# Antibody mutations against a nuclear transport factor 2 family protein

The target is a nuclear transport factor 2 family protein from Marinicella, possibly a single domain of it. The binding site is largely helical, with contributions from neighbouring loops and strands.

Target sequence: MHTTDVAQKYFDLSNQAELATIADLIHPQATYSSDNTGLYYGRKSIMQMMQQFFALHQSLHWHIDSLKQLSDHIVEIEFTCKYITADDQGSRQGIERIVAVDGQIRHIEVQAINS

Starting antibody Fv: VH: QVQLVQSGAEVKKPGSSVKVSCKASGYTYNHYSIHWVRQAPGQGLEWIGYIFLDDGETEYNQKFKDKATITADESTNTAYMELSSLRSEDTAVYYCARTHDGHAYWGQGTLVTVSS VL: DIQMTQSPSTLSASVGDRVTITCSASSSIMSIHWYQQKPGKAPKLLIYTTSNLQSGVPARFSGSGSGTEFTLTISSLQPDDFATYYCHQLSSILWTFGQGTKVEVK

Computed backbone of the complex, before any changes:
């Protein structure tokens, strides 16, 4: 599976909130870095963070504004995320970089752009 | 093509243990989880826990933490669940299951009967 | 943990009836799966991700919902549809099932 296909699948599954299926894409020793949620090591830790993040929202949708392969194993995504919580709704933009090898994600980096 | 095949039915005495197997076939990857689900007679589905076949990562429903031990053998694509200190209320059909990409795969179920 | 509560627990219906089953979550989730189970058989996936019909599932089945409330609808009940139905949440790595809804002959 090409790195761009892994990135696309990850966003599709995120938009469907299929966290158990996302876990199958995450390497056991993967790392995750996000301006919004912090730093995480390991699939279990990453998935616990994602569960907590999704649980705060009534709706989440990431629209891919740009998807570009930076190297054989690295994809960069510019996205707009629309969200609804119990108390708020809005949108935010970000850049996500996904490192994938042999169909598994080894690193995710989320960088916030202007709030 | 994806198939989960479980070991056969077991009849056990209270206080003993049982080990149920679930062999996976038809997968092109070994980076997936197997979940265990129990169904007592006339009752609904209860999630027990999962294991990833690649590194043995597990998590359990709190209700079953002291009852079930989930293990795996990646080389044979087989997951195992051991139930300890069996009691009559442990009588149930035990399923292994996996969901992936809009599909669900269930083993045929293993009936474990605990009778005194 | 997220608890899933189905309603009703048992539903008596006739062939041709419109049947609606609801599933309520204890906290907001984005999607669920629906399963059909017949006696002595493993559960069969009907609907994945709230509203998508699994291959081979008749068009009389449909799903909808968001947040904490989800529904399964059978537009015109057929003899093959007498079974028990379960909702299943997997927006968490920990699976949770509803307690089930038995649809039986009136």
């Amino acid at each position: 599976m090409h790195t761009t296909d892994v990135a696309q699948k990850y966003f599709d599954l995120s938009n469907q909130a299929e966290l158990a299926t996302i876990a199958d894409l995450i390497h056991p020793q993967a790392t995750y870095s996000s301006d919004n949620t912090g730093l995480y090591y390991g699939r279990k830790s990453i998935m616990q963070m994602m569960q907590q993040f999704f649980a705060l929202h009534q709706s989440l949708h990431w629209h891919i504004d740009s998807l570009k392969q930076l190297s054989d194993h690295i994809v960069e995504i510019e996205f707009t995320c629309k969200y609804i919580t119990a108390d708020d709704q809005g949108s935010r933009q970000g850049i996500e970089r996904i490192v994938a090898v042999d169909g598994q994600i080894r690193h995710i980096e989320v960088q916030a752009i202007n709030s | 093509q994806v198939q989960l095949v479980q070991s056969g039915a077991e009849v056990k005495k209270p206080g003993s243990s049982v080990k149920v197997s679930c062999k996976a076939s038809g997968y092109t990857y070994n980076h997936y989880s197997i979940h265990w689900v129990r169904q007592a007679p006339g009752q609904g589905l209860e999630w027990i826990g999962y294991i990833f076949l690649d590194d043995g990562e597990t998590e359990y429903n709190q209700k079953f933490k002291d009852k079930a031990t989930i293990t795996a053998d990646e080389s044979t694509n087989t997951a195992y669940m051991e139930l300890s200190s069996l009691r009559s209320e442990d009588t149930a059909v035990y399923y292994c299951a996996r969901t992936h990409d809009g599909h669900a795969y269930w083993g045929q179920g293993t009936l474990v009967t605990v009778s005194s | 943990d997220i608890q899933m509560t189905q309603s009703p627990s048992t539903l008596s219906a006739s062939v041709g009836d419109r049947v609606t089953i609801t599933c309520s979550a204890s906290s907001s989730i984005m999607s669920i799966h629906w399963y059909q189970q017949k006696p002595g058989k493993a559960p069969k996936l009907l609907i994945y991700t709230t509203s998508n019909l699994q291959s081979g599932v008749p068009a009389r089945f449909s799903g909808s919902g968001s947040g904490t409330e989800f529904t399964l609808t059978i537009s015109s009940l057929q003899p093959d549809d007498f079974a028990t139905y379960y909702c299943h949440q997997l927006s968490s790595i920990l699976w949770t099932f509803g307690q089930g809804t038995k649809v039986e002959v009136k």

All structures and effects described here come from computational prediction, not from experiment. Antibody residues are marked VH or VL and numbered sequentially along each chain; unmarked residues belong to the target. Each mutant is compared with the parent sequence, meaning the best design so far.

## 1. VH E57->K

VH E57, in CDR-H2, forms a salt bridge with R43 and rests against K44. What does reversing its charge do?

Predicted affinity falls sharply, and the complex cannot be modelled with confidence. Lysine probably both forfeits the salt bridge and repels the two basic residues.

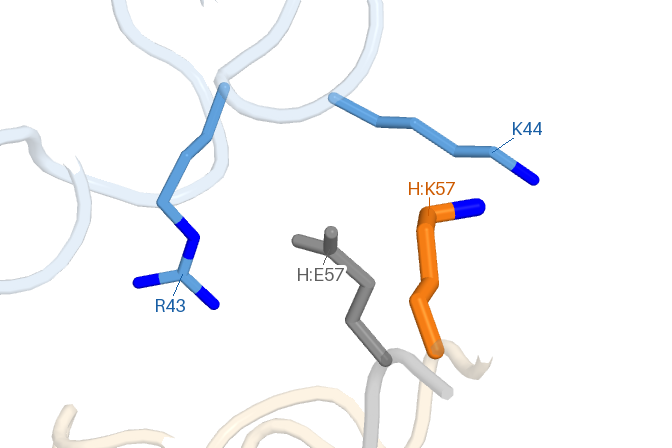
VH E57->K beside target R43 and K44, with the old side chain gray, the new one orange and target residues blue. These views use one predicted model apiece and draw its polar contacts as dashes; the text follows the consensus of the predictions, so the two can differ.

## 2. VH E57->V

What if a small hydrophobic residue replaces the same glutamate next to R43 and K44?

The mutant is predicted to bind worse, and its placement is uncertain. Valine adds no positive charge, which may explain why it costs less than lysine, but it cannot pair with R43.

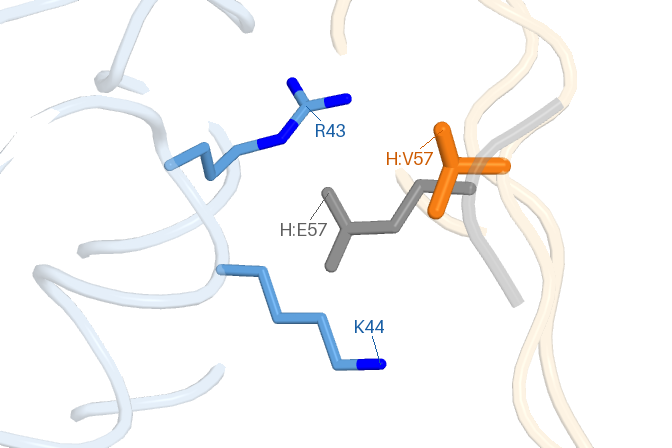
VH E57->V with target R43 and K44.

## 3. VH D54->Y

VH D54, also in CDR-H2, makes another salt bridge with R43. How does an aromatic ring fare here?

It is predicted to be strongly deleterious. With no reliable model of the complex, lost charge and added bulk are both plausible causes.

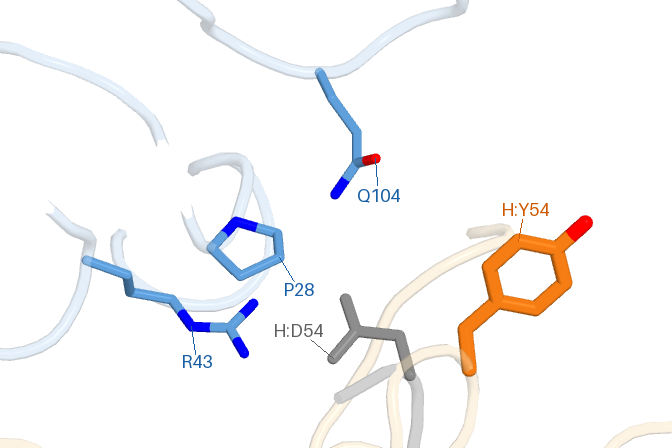
VH D54->Y with target P28, R43 and Q104.

## 4. VL S91->A

VL S91, in CDR-L3, only grazes A17 and L19. What follows from removing its hydroxyl?

Predicted affinity rises, and this mutant becomes the parent sequence. The alanine just brushes L19, while VL T49 trades its hydrogen bond with E18 for packing against it. These small shifts do not clearly explain the gain.

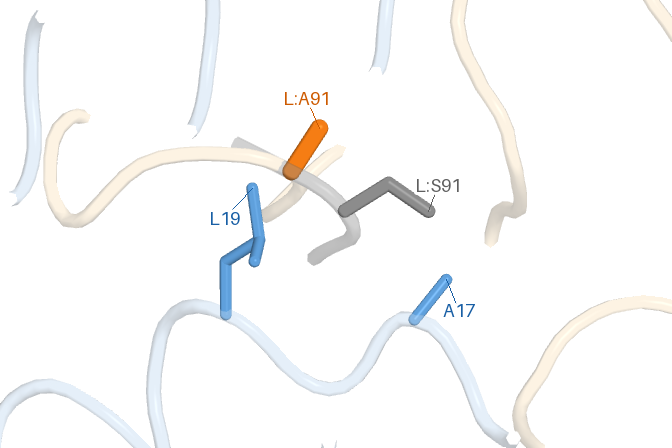
VL S91->A with target A17 and L19.

## 5. VH F52->Y

The ring of VH F52, in CDR-H2, lies against A23 and R43. What does adding a hydroxyl do?

The mutant is predicted to bind much worse, with no dependable binding arrangement. The ring may sit too snugly to accommodate an extra polar group.

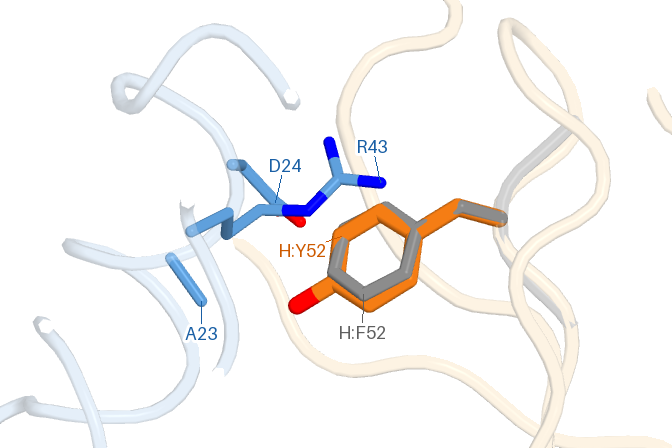
VH F52->Y, laid onto the earlier design's pose, with target A23, D24 and R43.

## 6. VH D54->Y

In the current parent sequence, VH D54 touches P28 as well as pairing with R43. How does tyrosine fare in this background?

Again predicted affinity drops steeply, and the docking is uncertain. Any packing the ring might offer P28 apparently cannot replace a compact acid.

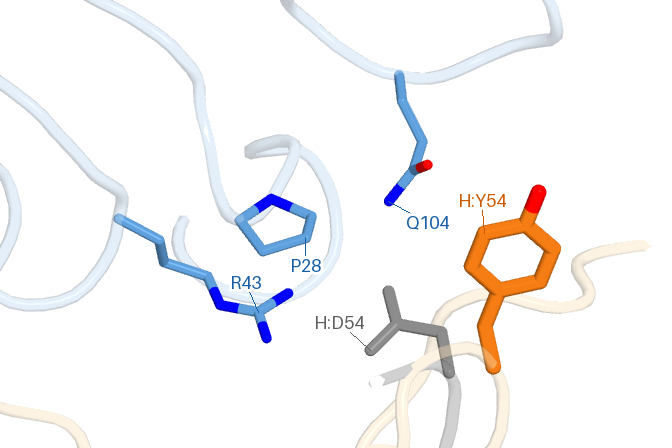
VH D54->Y with target P28, R43 and Q104.

## 7. VH D101->N

VH D101, in CDR-H3, lies against K9 and forms a salt bridge with it. What happens with an amide of similar shape?

The change is predicted to be highly deleterious, and no trustworthy complex emerges. Losing the salt bridge may contribute, but without a reliable structure the cause stays open.

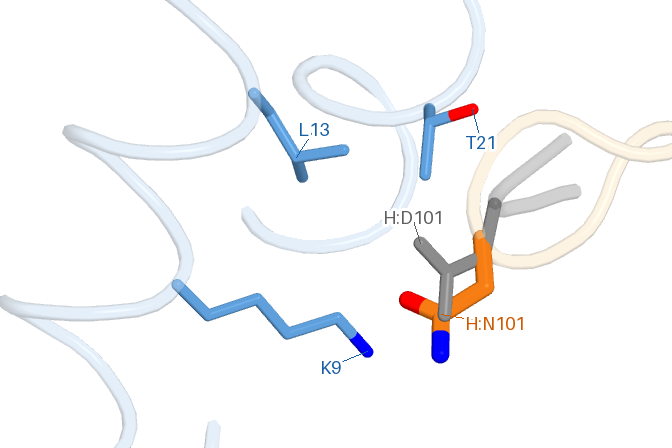
VH D101->N with target K9, L13 and T21.

## 8. VH D54->Y/VL S28->K

VH D54 contacts P28 and R43, while VL S28, in CDR-L1, skims H57. What do these two mutations do together?

The double mutant is predicted to bind far worse and cannot be placed confidently. The tyrosine alone already carries a large penalty, so this says little about the lysine.

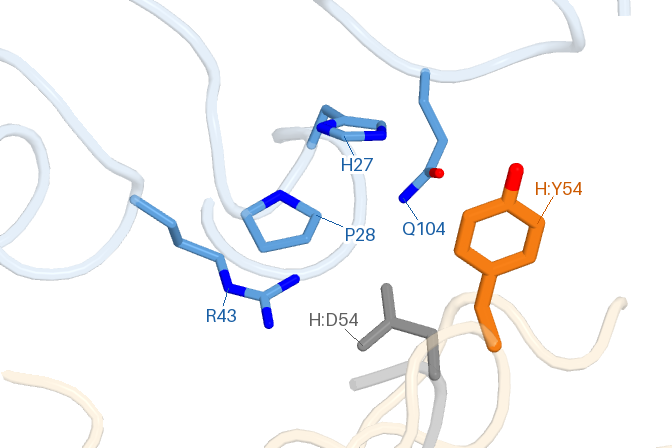
VH D54->Y with target H27, P28, R43 and Q104.

## 9. VH F52->N

How does a small polar residue compare with the VH F52 ring against A23 and R43?

Predicted affinity falls a long way, leaving the binding mode unresolved. Together with the tyrosine result, this suggests a need for a nonpolar side chain of about phenylalanine's size.

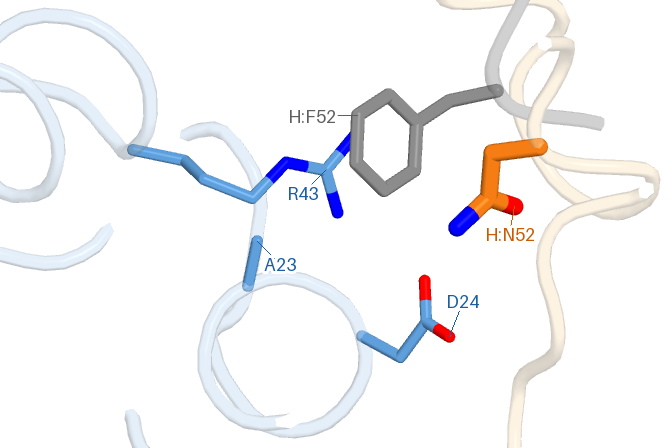
VH F52->N with target A23, D24 and R43.

## 10. VL L90->T/A91->Q

In CDR-L3, VL L90 packs against A20 and VL A91 lightly touches L19. What comes of making both polar?

The pair is predicted to be beneficial and is carried forward. VL T90 hydrogen-bonds to E18 and makes a backbone-to-backbone hydrogen bond with A20, while VL Q91 rests on A17. VL H33 gains a hydrogen bond to E18, and VL I93 meets A20. Packing is lost between VL T49 and E18, and between VL S92 and Q51.

Better polar partners for E18 probably help, though neither mutation can be credited alone.

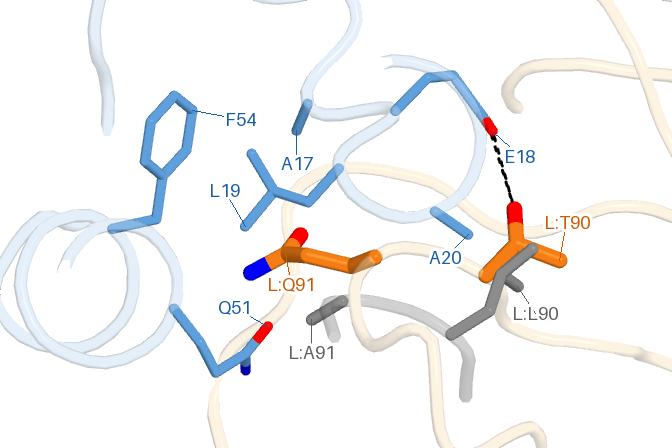
VL L90->T/A91->Q with target A17, E18, L19, A20, Q51 and F54.

## 11. VH D101->T

VH D101 still touches K9 and pairs with its charge. What does threonine do here?

It is predicted to be neutral, so the parent sequence stays. VH T101 hydrogen-bonds to Q16, perhaps offsetting the loss of both the salt bridge and a hydrogen bond from VH H100 to K9. An acid is thus not essential here in this background. Asparagine was tried in an earlier one, so the two are not directly comparable.

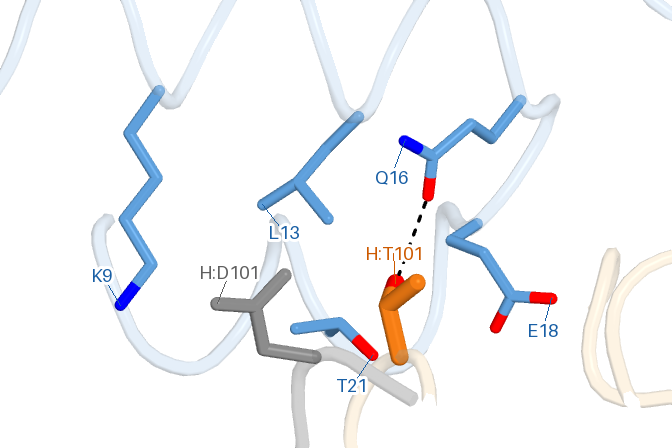
VH D101->T with target K9, L13, Q16, E18 and T21.

## 12. VH E57->I

What does isoleucine do in place of VH E57, which pairs with R43 and lies against K44?

This mutant is predicted to bind worse. The isoleucine makes only glancing contact with K44. The VH E59 salt bridge to K44 also disappears, as does the VH H100 hydrogen bond to K9. All three replacements at this position point to a preference for negative charge.

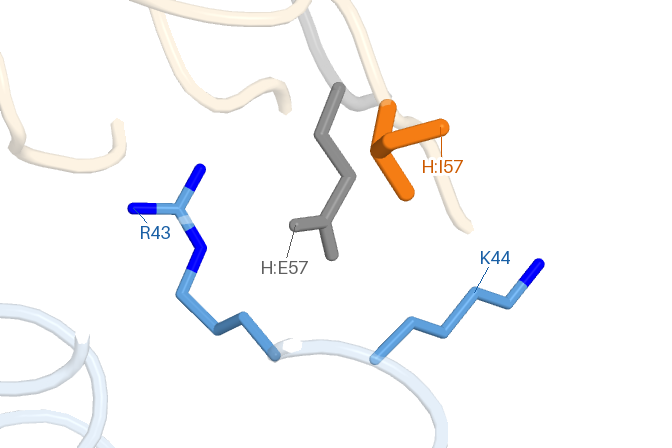
VH E57->I with target R43 and K44.

## 13. VH H100->D

VH H100, in CDR-H3, hydrogen-bonds to K9. What is the effect of an aspartate?

Predicted affinity rises, making this the new parent sequence. VH D100 forms a salt bridge with K9, and VH D101 gains packing against L13. A full negative charge probably suits the lysine better than histidine does.

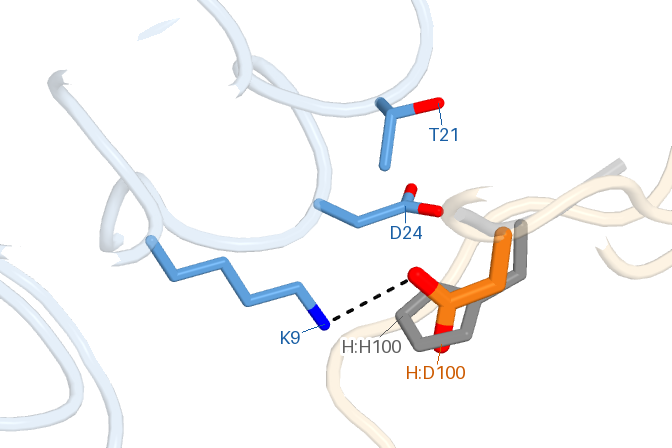
VH H100->D with target K9, T21 and D24.

## 14. VL T90->F/W95->A

VL T90 hydrogen-bonds to E18 and the A20 backbone, while VL W95, also in CDR-L3, is in faint contact with A20. What if the first grows and the second shrinks?

The combination is predicted to be strongly deleterious. VL F90 packs against A17 and E18 without either hydrogen bond, and VL A95 has no lasting target contact. New packing appears at D24, Q51 and F54, while VL M30 leaves S59. The lost hydrogen bonds may be responsible, or the tryptophan may support the loop; this mutant cannot separate the two.

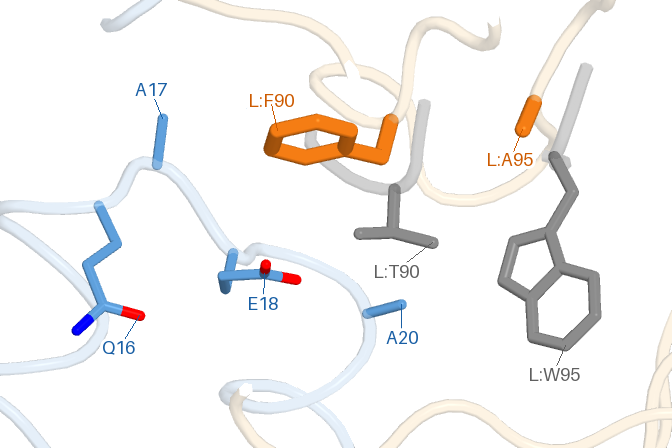
VL T90->F/W95->A with target Q16, A17, E18 and A20.

## 15. VL S31->Q

VL S31, in CDR-L1, hydrogen-bonds to the Q16 backbone. What does a longer polar side chain do?

Predicted affinity is essentially unchanged, and the serine is kept. Glutamine retains that bond and adds others to the A17 backbone and to E18. These may merely offset the cost of ordering a flexible side chain.

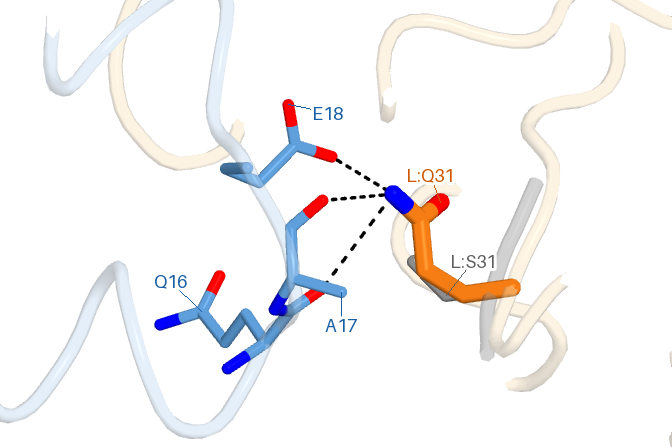
VL S31->Q with target Q16, A17 and E18.

## The final design and what the target wants

The best design is mutant 13, which differs from the start by VH H100->D/VL L90->T/VL S91->Q. It is predicted to bind far better than the starting antibody, with a confidently modelled interface.

Final sequence: VH: QVQLVQSGAEVKKPGSSVKVSCKASGYTYNHYSIHWVRQAPGQGLEWIGYIFLDDGETEYNQKFKDKATITADESTNTAYMELSSLRSEDTAVYYCARTDDGHAYWGQGTLVTVSS VL: DIQMTQSPSTLSASVGDRVTITCSASSSIMSIHWYQQKPGKAPKLLIYTTSNLQSGVPARFSGSGSGTEFTLTISSLQPDDFATYYCHQTQSILWTFGQGTKVEVK

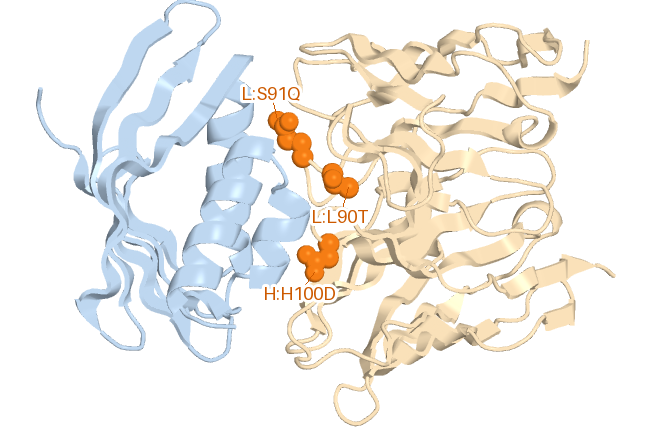
The final complex, with the target pale blue, the antibody pale orange and side chains that differ from the start as orange spheres.

The predictions favor acids facing the target's basic residues: VH D54 and VH E57 at R43, and VH D100 at K9. They also favor phenylalanine at VH 52 against A23 and R43, and the polar pair VL T90 and VL Q91 along A17 to A20. VH 101 tolerates threonine, and VL 31 tolerates glutamine.

Other modelled contacts were never mutated. VH D55 pairs with R43, VH E59 with K44 and VH R98 with D24, while VL M30 packs against a patch that includes A17, F54 and L60.

The predictions argue against basic or hydrophobic residues at VH 57, tyrosine at VH 54, polar replacements at VH 52, asparagine at VH 101, and the combination VL T90->F/W95->A. They reward matched charge and close fit, while extra contacts alone do not guarantee a gain.